Nanobody mutations against a Caldivirga phosphoribosyltransferase

The target is a phosphoribosyltransferase from Caldivirga: MNLMVEFKYLSWDDVMDLTIKVSESIVRDNYRPNIVVGVARGGVVIAKIIEDILGIGNMTSIEVKLYKGINNRGEEAKIAQPLPVSVKGLRVLLVDDVSDTGTTLSTAYNYLKEQGAAEIKTATLMIKPWTRFKPDYYADEATAWIIFPWELGETIRELGNRFDAALGEARNNSIVSRIRNLVHNTPTNTK

The starting nanobody, numbered sequentially like the target: EVQLLESGGGEVQPGGSLRLSCAASGFISDDFYFSWYRQAPGKQREWVSTIITEDFIIYAESVKGRFTISRDNAKNTLYLQMSSLRAEDTAVYYCATFLRFQILHRRRSAPAYWGQGTLVTVKP

Here is the predicted structure of the unmutated complex.
Amino acid sequence: MNLMVEFKYLSWDDVMDLTIKVSESIVRDNYRPNIVVGVARGGVVIAKIIEDILGIGNMTSIEVKLYKGINNRGEEAKIAQPLPVSVKGLRVLLVDDVSDTGTTLSTAYNYLKEQGAAEIKTATLMIKPWTRFKPDYYADEATAWIIFPWELGETIRELGNRFDAALGEARNNSIVSRIRNLVHNTPTNTK
Amino acid sequence: EVQLLESGGGEVQPGGSLRLSCAASGFISDDFYFSWYRQAPGKQREWVSTIITEDFIIYAESVKGRFTISRDNAKNTLYLQMSSLRAEDTAVYYCATFLRFQILHRRRSAPAYWGQGTLVTVKP
Repeated sequence: MNLMVEFKYLSWDDVMDLTIKVSESIVRDNYRPNIVVGVARGGVVIAKIIEDILGIGNMTSIEVKLYKGINNRGEEAKIAQPLPVSVKGLRVLLVDDVSDTGTTLSTAYNYLKEQGAAEIKTATLMIKPWTRFKPDYYADEATAWIIFPWELGETIRELGNRFDAALGEARNNSIVSRIRNLVHNTPTNTK
Repeated sequence: EVQLLESGGGEVQPGGSLRLSCAASGFISDDFYFSWYRQAPGKQREWVSTIITEDFIIYAESVKGRFTISRDNAKNTLYLQMSSLRAEDTAVYYCATFLRFQILHRRRSAPAYWGQGTLVTVKP
């Protein structure tokens, strides 16, 4: 069997460590955003943590959907959930969890610019080495599929019997085990 | 199921060139994109290059300007043209496919199928 997707699980402690590193970089750069914009859904988790750590006091979110370009020539993105508030004249920190191809971040960046943001800087916890959009701030780089702690339920349902192999030793983590039990004991469609 | 077979490895002098091939067989969907990785003795596997489309090609900084990735869709074959080879390029080279829209979230990708590898040795 040639299918071997490499996974990397990040615990909540890992997420906090990475988010602190990103926040330290923002401080070293002397960037003083007056609003944090998280890319839903995972980017919102990180945006809230950074907003709290830096004392920004102002946060919102957007949603970006990816789809295939015409004739499978690349990928395109659209704003699926636009800004609920104005960013005109503001210094924005745009936050997502991972910069993979960079399409999501570039789309969100351009949207915020069109909405009149005075300055936009970007942050993620992780980048993939193949990204075309390196954020201004990021903590680490990986090639593996990153499993964030807020994705455990979705990951368990999607991977089924493959979940234990995907997490390796992390499968024995108390939080992982408790969530696995909860997912298994929660009725789903009769499918 | 996708099967990948690398070839073209061998010994070469510093400054030399090699062309690696990766023949893909089995079920190939338009959601599959390809990359090259390498693993030097005692080191972790590292990413070398990815081709998503002819207009979306990315290289690791260590090989940029020296390596060229390409794909022949008619033959389902991936290539890595290596030039100006150095001793630090010695490694087992692997091709891999990406899954972009079949795993959890469309915004993420990871290699899913791997070849067996082909050895490239650049003589000291």

All structures and binding outcomes here are computed predictions, not laboratory measurements.

Q: What do Y33F in CDR1 and I58T in CDR2 do? Binder Y33 has no steady target contact, while I58 rests against target W130.

A: Predicted binding is greatly improved, and this variant becomes the current lead. T58 still touches target W130, adds a hydrogen bond to its backbone and reaches target R132. F33 makes no steady contact, so the threonine hydroxyl is the likelier cause, though neither mutation is tested alone.

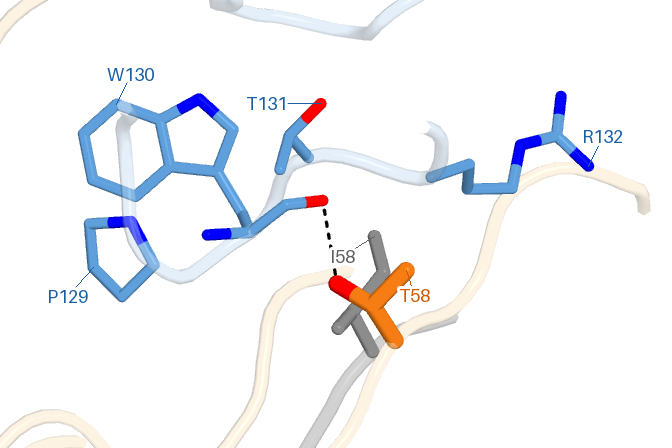
I58T beside target W130 and R132, with the old side chain gray, the new one orange and target residues blue. These views use one predicted model apiece and draw its polar contacts as dashes; the text follows the consensus of the predictions, so the two can differ.

Q: What about Q102S and I103R in CDR3? Q102 has no steady partner, and I103 lies against target W145 and E154.

A: Predicted affinity increases, and both mutations join the current lead. R103 forms a salt bridge with target E158, while S102 stays unengaged. A positive charge probably suits this acidic helix.

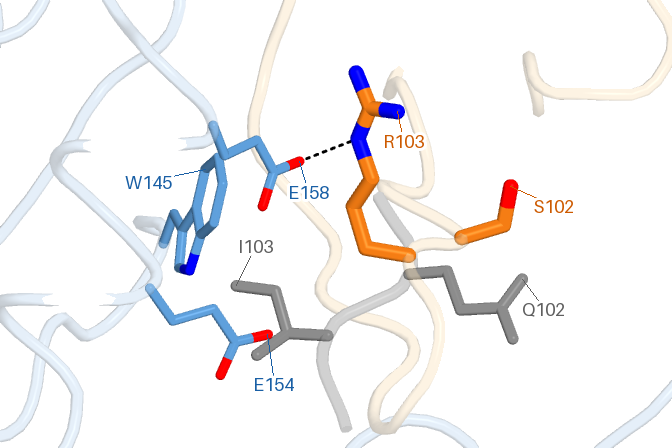
I103R and Q102S with target W145, E154 and E158.

Q: How do E54D in CDR2 and A112P in CDR3 fare? E54 pairs with target R73, and A112 shares a backbone hydrogen bond with target M4.

A: The modelled interface deteriorates, so the lead stays. The pose shifts, D54 loses the salt bridge, and P112 meets target V5. Aspartate may be too short, and proline has no backbone NH to donate.

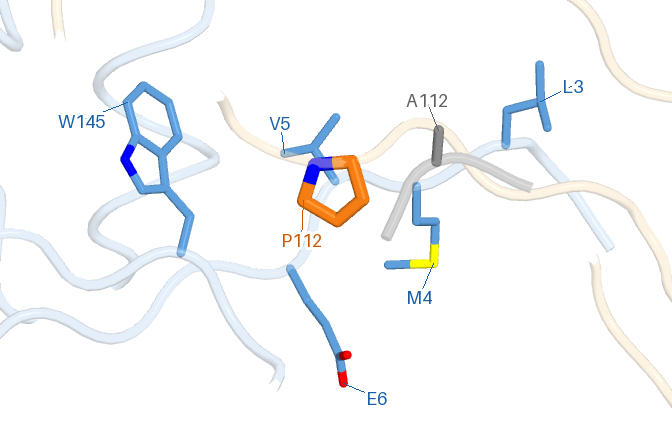
A112P with target L3 to E6 and W145.

Q: What follows from R100F and H105G in CDR3? R100 forms a salt bridge with target E75, while H105 grazes target R41 and K65.

A: Predicted binding is reduced. F100 only brushes target W145, as G105 does target L66. The pair seems to surrender a charge interaction for little new packing.

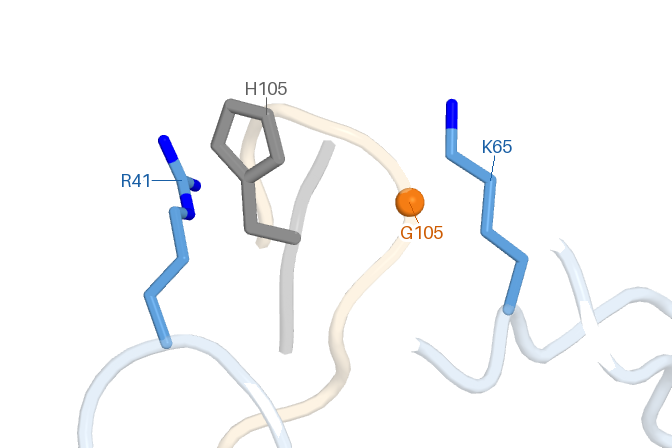
H105G with target R41 and K65.

Q: What if T50V in CDR2 accompanies R108K and S109G in CDR3? T50 touches target W130, R108 contacts target D97, E151 and W145, and S109 hydrogen-bonds to target D100 and K128.

A: Predicted affinity decreases. V50 keeps its contact and K108 its salt bridges, but K108 misses target W145 and G109 releases target D100. Losing arginine's flat face or serine's hydroxyl could be responsible.

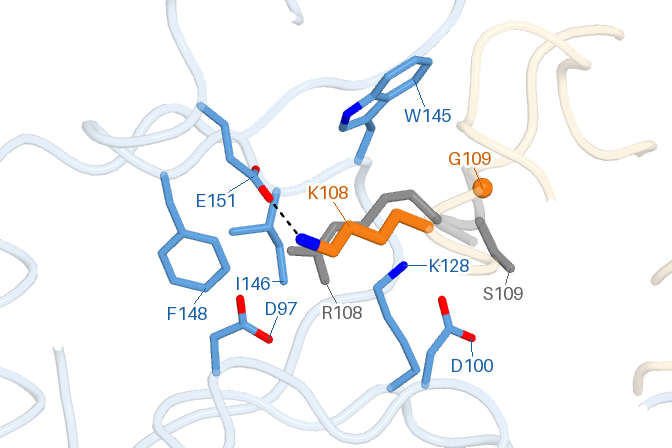
R108K and S109G with target D97, D100, K128, W145 and E151.

Q: How does A112P behave alongside F32H in CDR1? F32 has no steady contact, and A112 bonds to the backbone of target M4.

A: This pair is predicted to diminish binding. H32 remains unengaged, and P112 scarcely reaches target V5 in a shifted pose. The lost backbone bond may contribute, as may lost salt bridges from binder R106 and R107.

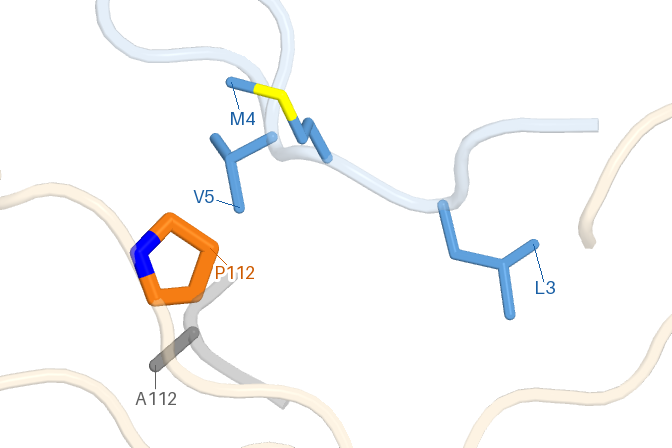
A112P with target L3, M4 and V5.

Q: What comes of S29F in CDR1 and F101P in CDR3? S29 lacks a steady partner, while F101 sits against target V5 and W145.

A: The modelled interface deteriorates. The pose moves, and neither new residue holds a target contact. Removing the aromatic ring and constraining the backbone probably unsettle CDR3.

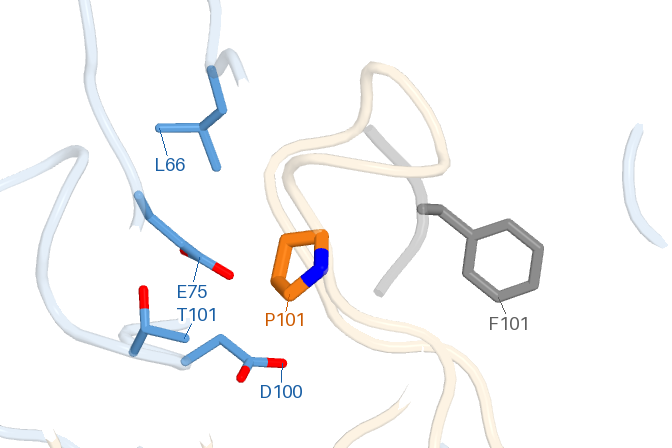
F101P near target L66, E75, D100 and T101, with the old binder laid onto the new pose.

Q: What happens when R100F, F101P and A112P are combined? These CDR3 positions contact target E75, V5 and W145, and M4, respectively.

A: Predicted binding is reduced. In a shifted pose, F100 meets target G74 and E75, P101 meets target D100 and T101, and P112 grazes target V5. This packing apparently cannot replace the salt bridges lost at binder positions 100, 106 and 107.

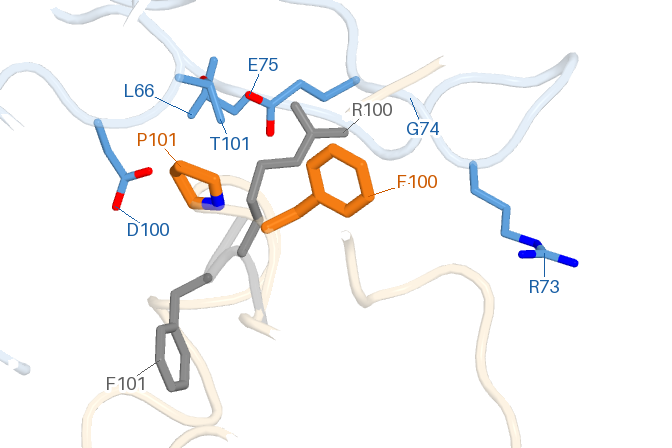
F101P and R100F near target G74, E75, D100 and T101, with the old binder laid onto the new pose.

Q: What do T50Y in CDR2 and A110S in CDR3 bring? T50 lies against target W130, and A110 against target W145.

A: Predicted affinity decreases sharply. Both contacts persist, and S110 adds hydrogen bonds to target K128 and the backbone of T143 to W145. These contacts do not explain the drop, though tyrosine may crowd binder F33, which loses the contact with target W130 that it has in the lead.

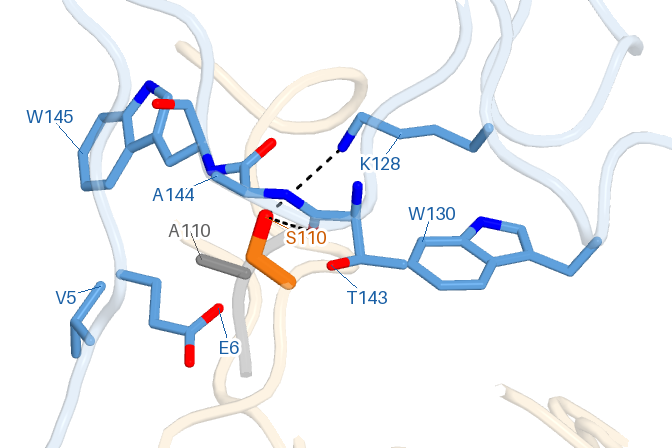
A110S with target K128, T143, A144 and W145.

Q: What about F56T in CDR2 with R103H and Y113F in CDR3? F56 touches target T101 and R132, R103 pairs with target E158, and Y113 touches target L3.

A: Predicted binding is greatly reduced. F113 keeps its contact, but T56 only skims target R132 and H103 disengages. Lost aromatic packing and the lost salt bridge are both plausible causes.

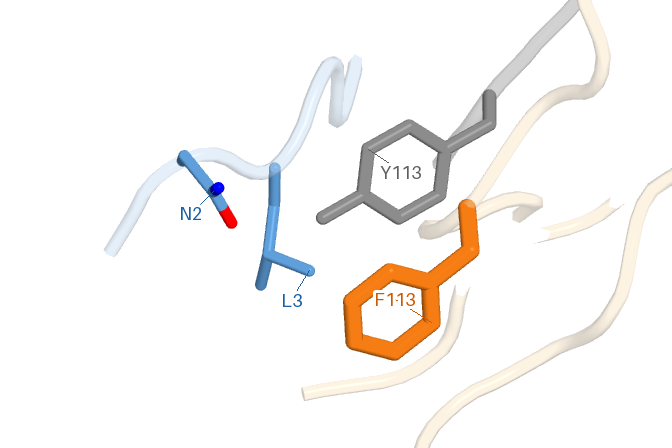
Y113F with target N2 and L3.

Q: How do F56Q in CDR2 and R108Y in CDR3 fare? F56 rests on target T101 and R132, while R108 pairs with target D97 and E151 and touches W145.

A: The modelled interface deteriorates markedly. Q56 keeps target R132 and bonds to the backbone of target E75. Y108 hydrogen-bonds to both of arginine's acidic partners and touches target V98 and F148. Neutral tyrosine probably serves this acidic site poorly, although losing F56 may also matter.

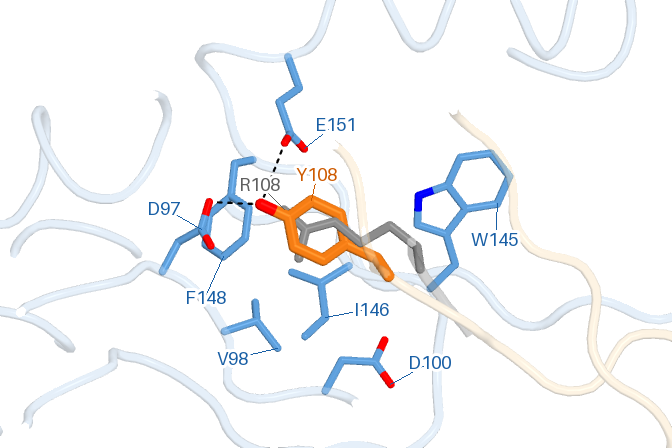
R108Y with target D97, V98, F148 and E151.

Q: What results from T50F in CDR2 and A112M in CDR3? T50 contacts target W130, and A112 the backbone of target M4.

A: Predicted affinity decreases. Both interactions survive, and M112 adds contact with target L3 and V5. Binder F33 leaves target W130 and salt bridges from binder R106 and R107 disappear, which may outweigh the gain.

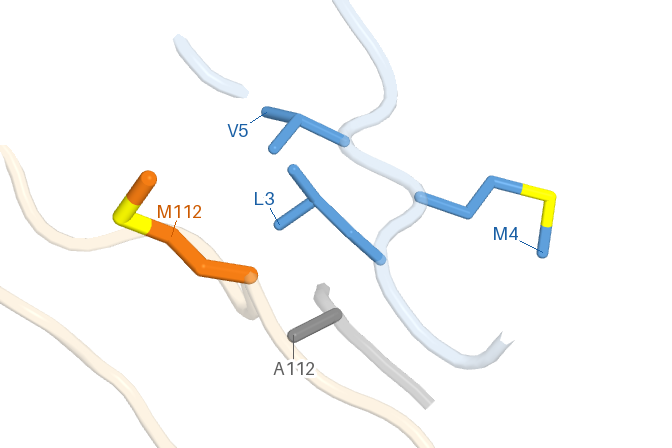
A112M with target L3, M4 and V5.

Q: What do F33V in CDR1 and S109E in CDR3 do? Both old residues touch target W130, and S109 hydrogen-bonds to target D100 and K128.

A: They are predicted to diminish binding greatly. V33 loses contact, while E109 gains a salt bridge with target K128 but sits close to target D100. Charge repulsion and lost aromatic packing could each contribute.

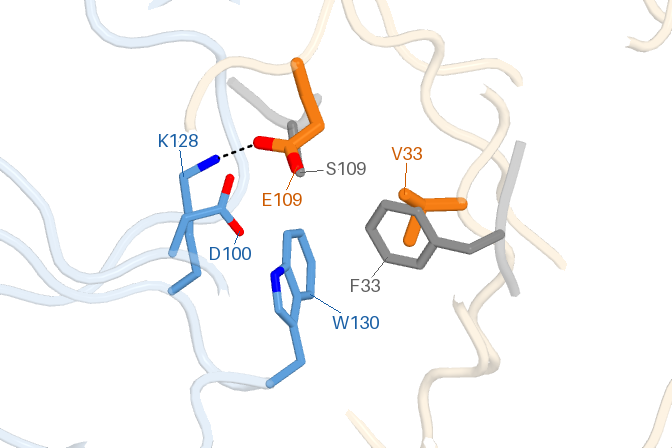
S109E and F33V with target D100, K128 and W130.

Q: What if A110G in CDR3 accompanies F32H and A112P? F32 has no steady partner, A110 touches target W145, and A112 bonds to target M4.

A: Predicted binding is improved, making this variant the current lead. The pose shifts: G110 only brushes target W145, P112 settles against target E6, T143 and A144, and binder F101 moves onto target L66, Y67 and K68. H32 stays unengaged. Since F32H with A112P alone reduces predicted binding, A110G makes the difference in this combination. Glycine's small size or flexibility may let the loop accommodate proline.

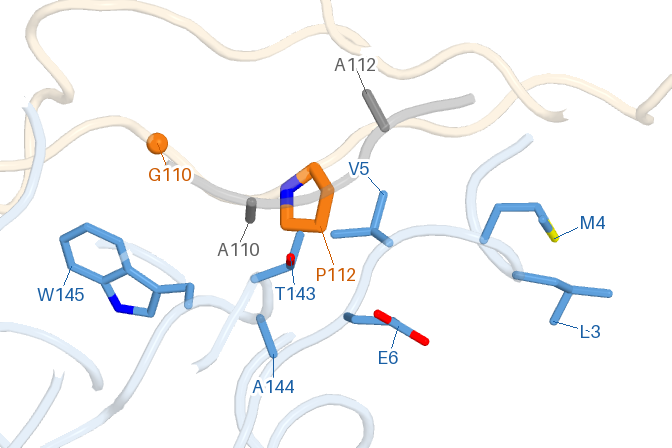
A112P and A110G with target M4, E6, T143, A144 and W145.

Q: What about T53I and F56L in CDR2 with G110K in CDR3? T53 grazes target N72 to G74, F56 contacts target T101 and R132, and G110 skims target W145.

A: Predicted binding is greatly reduced. The binder cannot be placed reliably, so no contacts explain the result. Lysine may be too bulky for the glycine's position.

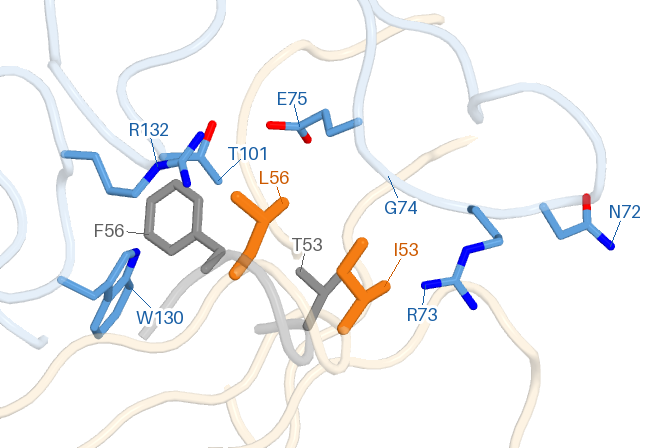
F56L and T53I with target N72 to E75, T101 and R132.

Q: How do T53D and F56N in CDR2 fare with P111A in CDR3? T53 lightly contacts target N72 to G74, F56 touches target T101 and R132, and P111 touches target V5 and F7.

A: Predicted affinity decreases. D53 bonds to the backbone of target G74, N56 bonds to target R132, and A111 meets target F7 and W145. These gains may not repay the missing aromatic ring and the hydrogen bonds lost from binder Y37 and T58.

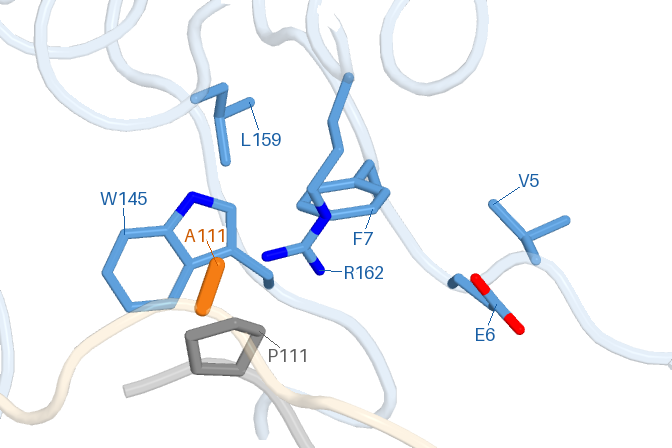
P111A with target V5, F7 and W145.

The best design overall carries F32H, Y33F, I58T, Q102S, I103R, A110G and A112P. Its interface is confidently modelled, and predicted binding is greatly improved over the start: EVQLLESGGGEVQPGGSLRLSCAASGFISDDHFFSWYRQAPGKQREWVSTIITEDFITYAESVKGRFTISRDNAKNTLYLQMSSLRAEDTAVYYCATFLRFSRLHRRRSGPPYWGQGTLVTVKP

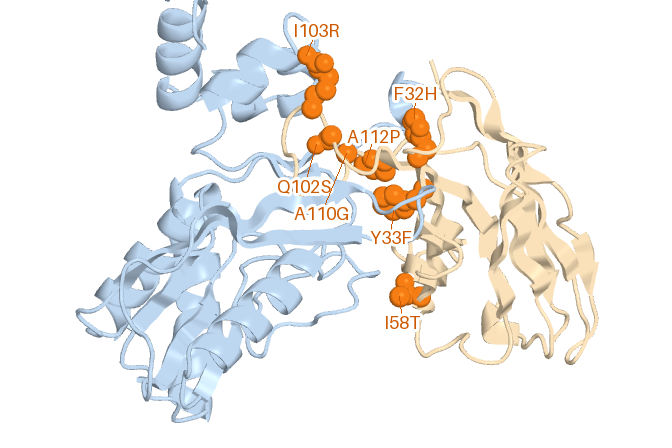
The final complex, with the target pale blue, the binder pale orange and side chains that differ from the start as orange spheres.

Against this target, the predictions favor surrounding target W130 with aromatic binder residues F33, W47 and F98, together with the threonines T50 and T58, the latter bonding to its backbone. They also favor keeping binder F56 against target T101 and R132. Every variant replacing T50 or F56 lowers predicted binding, though always alongside other mutations.

In CDR3, they favor arginines facing acidic residues: R100 with target E75, R103 with target E158, R107 with target D96 and R108 with target E151. Binder S109 supplies a small hydrogen-bond donor for target D100, and P112 is favored only together with G110. The predictions argue against removing the charge at binder positions 100, 103 or 108, placing an acid at 109 or a proline at 101, and trading aromatic packing for extra hydrogen bonds.